# Replacements in a nanobody against a MerR regulator

The target was a DNA-binding transcriptional MerR regulator from Actinomycetes.

Target sequence: MDQKSNDVGPAPDQGVYGIGVVADLVGTATQNLRAYERAGLVNPARTGGGTRLYSPDDVARIRRVQNLLTEGLNLAGIAQVMELQDDVRRLRAELAEHVAADEDRRAGRRESAPGDR

Starting nanobody, numbered sequentially: EVQLVESGGGLVQPGGSLRLSCAASGFDFGFQTMYWVRQAPGKGLEWVSEIRGNSGTTKYPQSVRGRFTISRDNAKNTLYLQMNSLRPEDTAVYYCAKQIFAPSSPSRLAYVGVRGQGTLVTVSS

Predicted structure:
Amino acid sequence: MDQKSNDVGPAPDQGVYGIGVVADLVGTATQNLRAYERAGLVNPARTGGGTRLYSPDDVARIRRVQNLLTEGLNLAGIAQVMELQDDVRRLRAELAEHVAADEDRRAGRRESAPGDR
Amino acid sequence: EVQLVESGGGLVQPGGSLRLSCAASGFDFGFQTMYWVRQAPGKGLEWVSEIRGNSGTTKYPQSVRGRFTISRDNAKNTLYLQMNSLRPEDTAVYYCAKQIFAPSSPSRLAYVGVRGQGTLVTVSS
């Protein structure tokens, strides 16, 4: 047994929780968790025997699904909203890279501009 | 259970073409962003193409742009990769992958989720 493991929780993407544990944690029936998986909203790992193992990230995804259900969306609508939210996140990261590259270009242009010393 | 089964790999000469297929089941395929990724011998996983679920928009890294085309047939739950002008450096196991929503990291590969067992493409004279 590795005694050092008590200082480090499971990796965010590591499947550790069974479906019954997750259903209790998030306050829903196991049938709903299976429906979320069929809709492609969560993809738990499987053991060799086929048992689902959910990660901390999977639990967070399930909680996001539940919040959107309370907003009145169906599972298909939730998938589209979550994809759009991910798009915004990626676009903001791309914009931040663009701003950083533009700052580098302005610094280089000042140093190398014709007629400047 | 989400299943992705890749096919169409094989041995091809440089400059040749291959078409890969991926049969998807166990989820609602039509709204899901899908990926092709590859792993060359002794190397890490590399993103190869993306097709968006909501818009159908496609994206490619510069290493394959103009040579590879991702497409899908939602009626058949099938994803495709057309690979033209193949080079020896394209040799890899190719995987079809489904997106992960809301990953903990914004890195490109963090969005790449469940993948199949892969199909081997070898480009050699």

All structures and binding effects here are model predictions, and experiments might show otherwise.

## Trial 1: N54D and A102Y

The predicted effect of N54D with A102Y was weaker binding. N54 in CDR2 had only grazed target E83, L84 and D87, while the backbone of A102 in CDR3 hydrogen-bonded to target D86. The variant could not be placed reliably, but aspartate may have been repelled by the acidic residues, or tyrosine may have been too bulky. The start remained the running best.

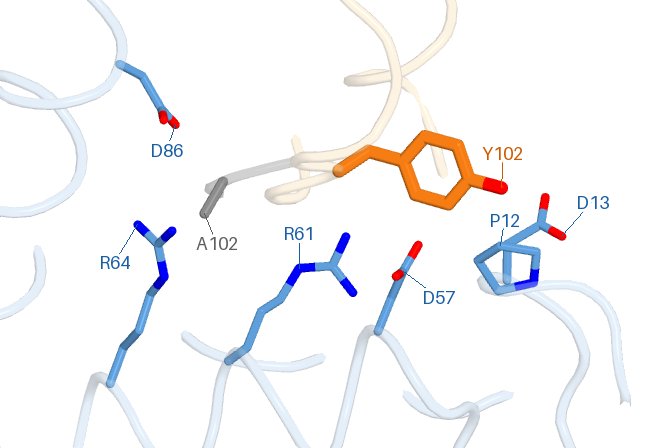
A102Y laid onto the earlier pose, with the old side chain gray, the new one orange and target residues, including R61, R64 and D86, blue. Here and below, any dashes link polar atoms that lie close in one sampled model; some don't hold up in repeat predictions, and the text doesn't count them.

## Trial 2: T33S and G53A

The T33S and G53A variant was predicted to bind far worse. T33 in CDR1 and the backbone of G53 in CDR2 had both hydrogen-bonded to target E83. The new contacts were uncertain. Serine keeps the hydroxyl but holds it less rigidly, and alanine restricts backbone angles that glycine allows, so either could have disturbed the fit. Neither was kept.

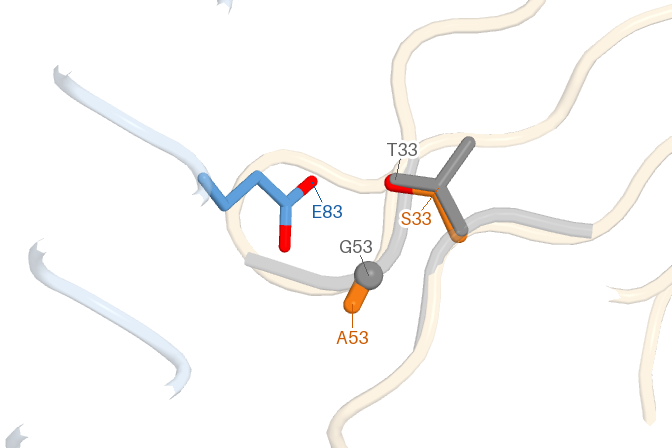
T33S and G53A laid onto the earlier pose, beside target E83.

## Trial 3: N54F and S104Q

In this binder, N54F with S104Q greatly reduced predicted binding. N54 had lain at the edge of the interface, and the backbone of S104 in CDR3 had hydrogen-bonded to target R89. No dependable pose emerged, though the larger side chains may have crowded their loops. Both were discarded.

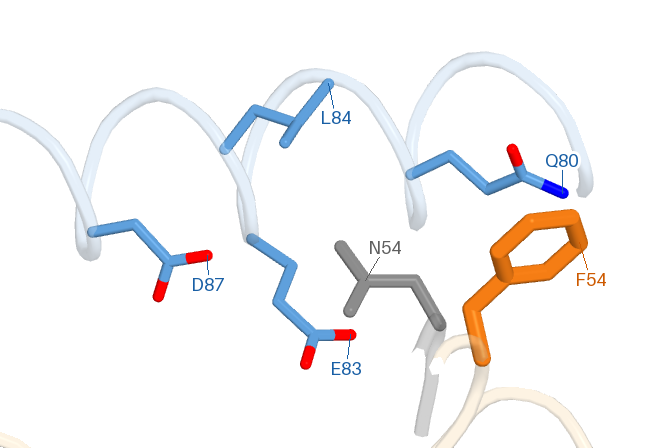
N54F laid onto the earlier pose, near target Q80, E83, L84 and D87.

## Trial 4: K98L and P106Y

What K98L and P106Y produced was much weaker modelled binding. In CDR3, K98 had hydrogen-bonded to the backbone of target G40 and rested against G40 and N43, whereas P106 only brushed target R89. Leucine's side chain cannot donate that bond, and tyrosine lacks proline's rigidity. Without a trustworthy structure, either explanation remained possible. The start was retained.

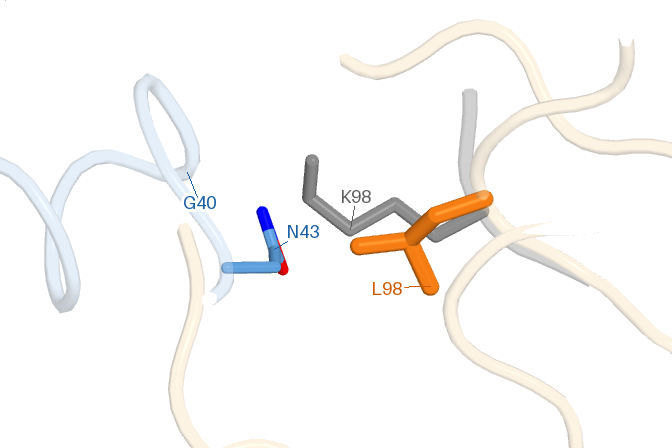
K98L laid onto the earlier pose, beside target G40 and N43.

## Trial 5: F101I and S105K

According to the prediction, the F101I and S105K variant bound far worse than the running best. F101 in CDR3 had nestled against target G40, L41, A79, M82 and E83, its backbone hydrogen-bonded to target R61. S105 had scarcely reached target R89. The new pose was doubtful, but isoleucine may have underfilled the ring's site, or lysine may have been repelled by R89. Neither was carried forward.

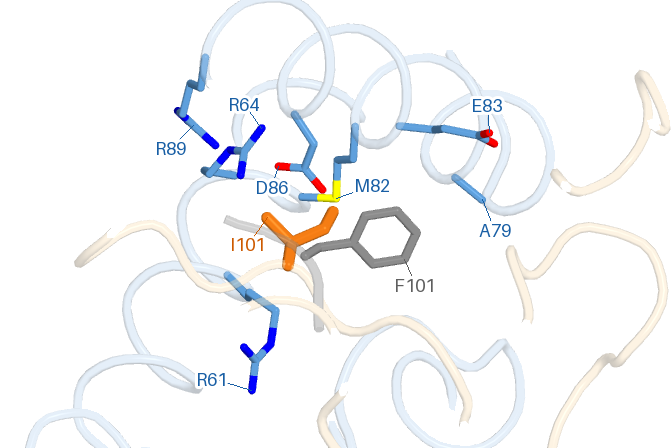
F101I with target residues including R61, A79, M82 and E83.

## Trial 6: F27V and R52F

The expected effect of F27V with R52F was much weaker binding. F27 in CDR1 had skimmed target E37, R38 and G40, while R52 in CDR2 formed salt bridges with target E83 and D87. An uncharged ring cannot supply those bridges, a plausible cause, although the pose was unresolved and F27V may have contributed. The running best was unchanged.

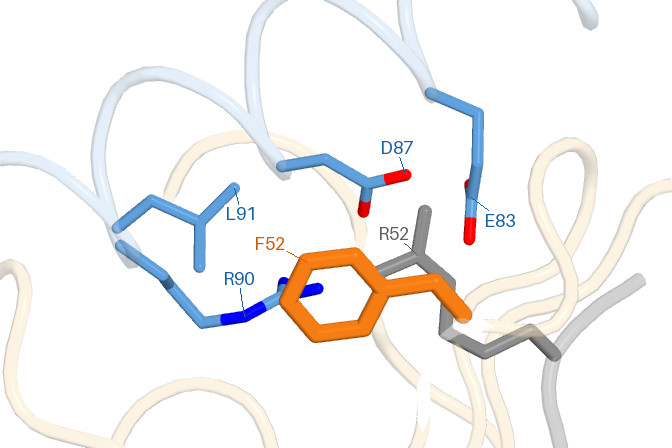
R52F with target E83, D87, R90 and L91.

## Trial 7: D28Y and A102S

The D28Y and A102S variant was predicted to bind worse. D28 in CDR1 had made a backbone-to-backbone hydrogen bond with target R38, and A102 had also used its backbone to reach target D86. Such bonds can survive a change of side chain, and with no reliable new pose, the contacts did not explain the loss. Both replacements were dropped.

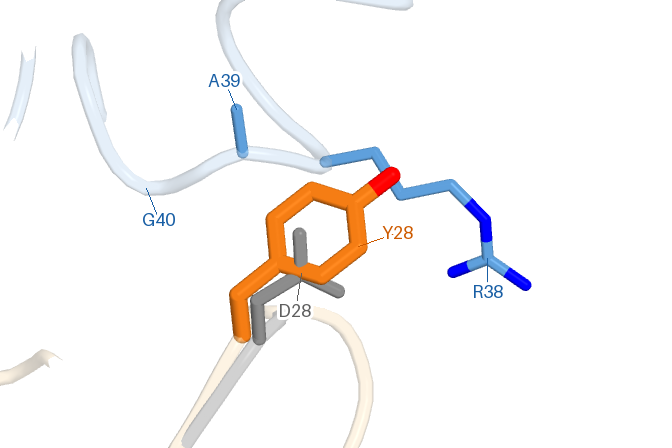
D28Y laid onto the earlier pose, near target R38, A39 and G40.

## Trial 8: F101N and P106D

In this binder, F101N with P106D sharply reduced computed binding. The variant's placement was uncertain. Small, polar asparagine seemed a poor substitute for a ring lying against target L41, A79 and M82, while losing proline near target R89 may have loosened CDR3. The start stayed in place.

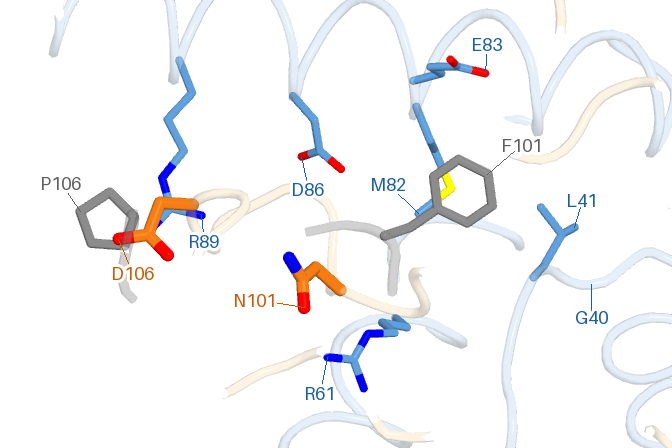
F101N and P106D laid onto the earlier pose, with target residues including L41, M82 and R89.

## Trial 9: F101P and P103G

What F101P and P103G produced was much weaker predicted binding. The pair removed the aromatic ring and made position 103 flexible, where the backbone had hydrogen-bonded to target R89. No convincing pose was found, and neither was kept. Every variant lacking F101 fared badly, suggesting that the ring mattered, though each carried a second replacement.

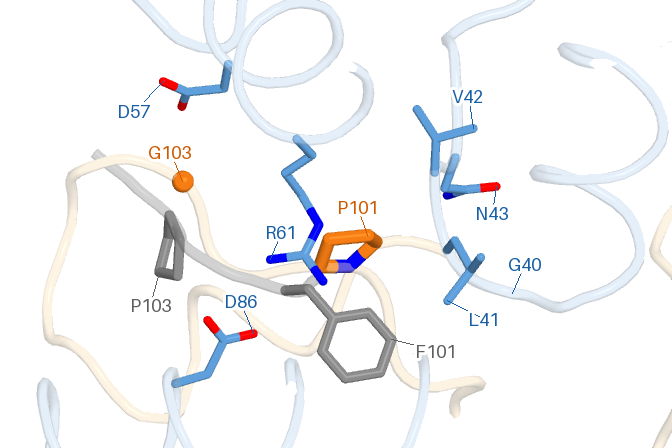
F101P and P103G with target residues including L41, D57, R61 and D86.

## Trial 10: D28V

According to the prediction, the D28V variant bound better than the running best. Valine preserved the backbone bond with target R38. Nearby, binder F31 gained packing against target A76 and A79, and binder Q32 against target G40, although G53 lost its bond to target E83. The benefit may have come from CDR1 settling closer to the target. D28V was carried forward.

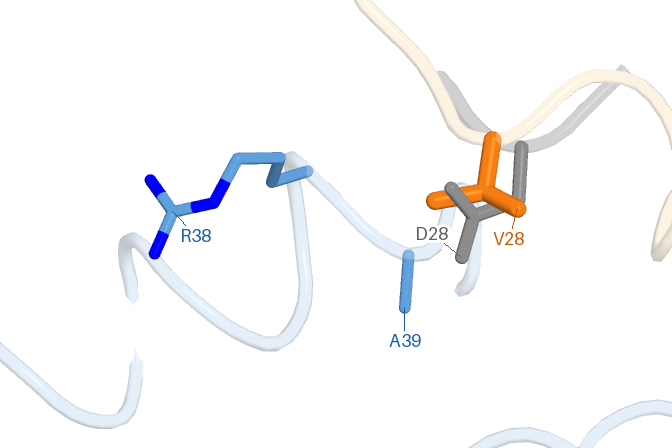
D28V beside target R38 and A39.

## Trial 11: F31L and Q32N

The predicted effect of adding F31L and Q32N was stronger binding. In CDR1, leucine kept the packing against target A76 but not A79. Asparagine kept glutamine's hydrogen bond to the backbone of target A39 but gave up packing against G40. Binder V28 now lay against target A39 and F101 against target G40, so the smaller side chains may have let their neighbours approach. Both joined the running best.

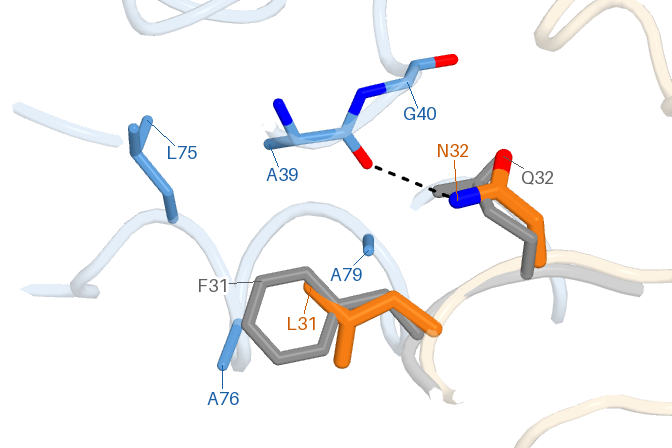
F31L and Q32N with target residues including A39, G40, A76 and A79.

## Trial 12: P106R

The P106R variant was computed to bind far worse. In the running best, P106 had rested against target A93, but the variant had no dependable pose. Since tyrosine and aspartate here had also accompanied large losses, the loss of proline's compact, rigid ring seemed a likelier explanation than charge alone. Proline was retained.

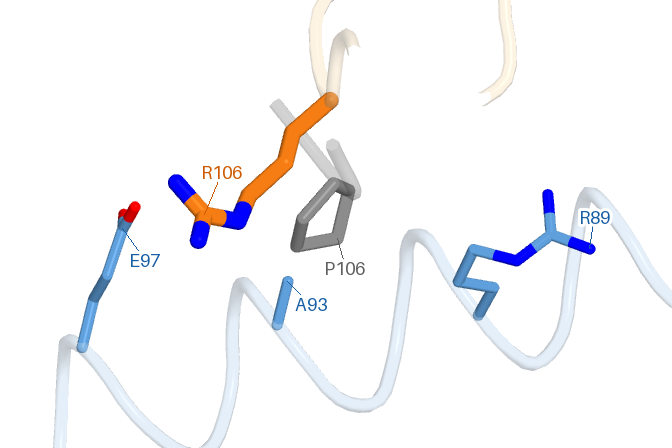
P106R with target R89, A93 and E97.

## Trial 13: V28T and Q99H

In this binder, V28T with Q99H boosted predicted binding. Threonine, shaped like valine but bearing a hydroxyl, kept the backbone bond with target R38 and added a side-chain bond to that residue's backbone. In CDR3, Q99 had hardly touched target N43 and E83, whereas histidine hydrogen-bonded to target D86 and lay against it. Either gain may have outweighed the lost packing of P106 against target A93. Both replacements were kept.

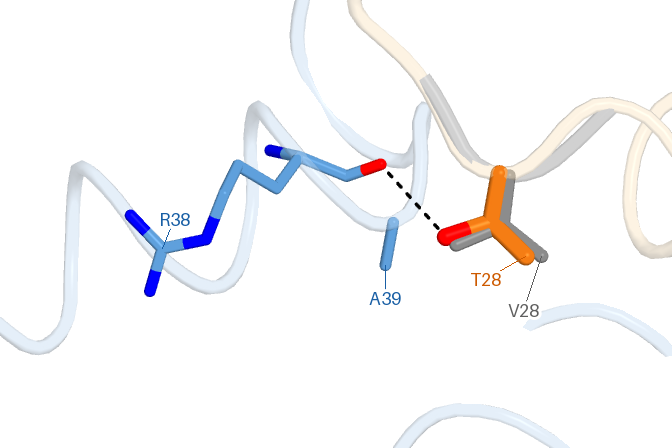
V28T beside target R38 and A39.

## Trial 14: L31S and Y111E

What L31S and Y111E produced was much weaker predicted binding. Serine lost leucine's packing against target A76. Y111 in CDR3 had lain across target D86 and R90, but glutamate merely grazed R90. Binder E50 also lost its salt bridge with target R90, and H99 its contacts with D86. New packing by P103 and P106, against target D57 and R89 respectively, apparently did not compensate. The pair was discarded.

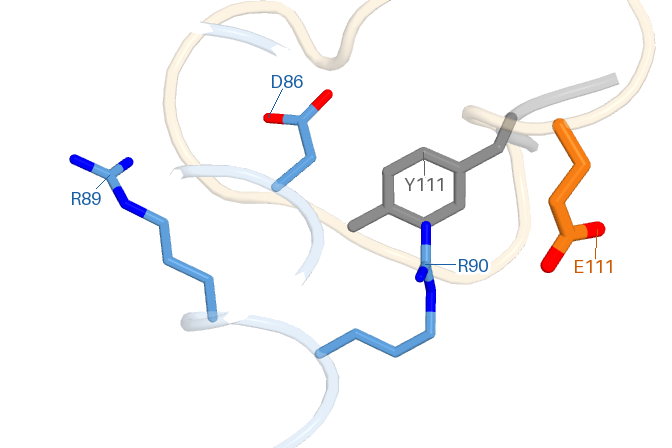
Y111E with target D86, R89 and R90.

## Trial 15: R108T

According to the prediction, the R108T variant bound far worse than the running best. R108 in CDR3 had formed a salt bridge with target E94, despite lying near the positive target R90. The new pose was unreliable, but short, neutral threonine presumably forfeited that attraction. Arginine stayed.

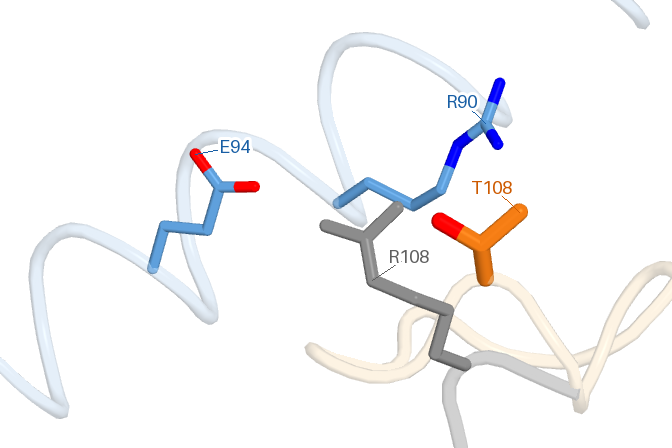
R108T laid onto the earlier pose, near target R90 and E94.

## D28T, F31L, Q32N and Q99H together

The overall best design came from trial 13. It was predicted to bind far better than the start, with moderate confidence in its modelled interface.

Final sequence: EVQLVESGGGLVQPGGSLRLSCAASGFTFGLNTMYWVRQAPGKGLEWVSEIRGNSGTTKYPQSVRGRFTISRDNAKNTLYLQMNSLRPEDTAVYYCAKHIFAPSSPSRLAYVGVRGQGTLVTVSS

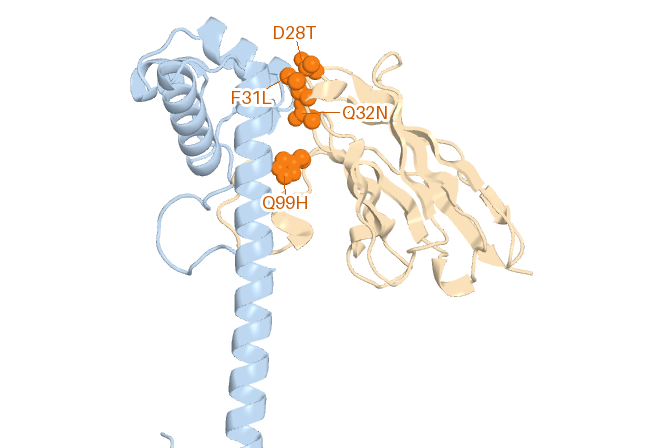
The final complex, with the target pale blue, the binder pale orange and side chains differing from the start as orange spheres.

The predictions favored an aromatic ring at binder position 101 against target L41, A79 and M82. Along the target's charged helix they favored complementary partners: R52 for target E83 and D87, E50 for target R90, and R108 for target E94. Binder T33 and H99 added hydrogen bonds there, and Y111 added packing. The target backbone from R38 to G40 suited the hydrogen-bonding side chains of binder T28, N32 and K98, while target A76 suited hydrophobic L31.

The predictions disfavored replacing P106 or R108, each tested alone. Less certainly, because the replacements were paired, they disfavored removing the rings at 101 and 111, neutralizing positions 52 and 98, and enlarging G53, A102 or S104.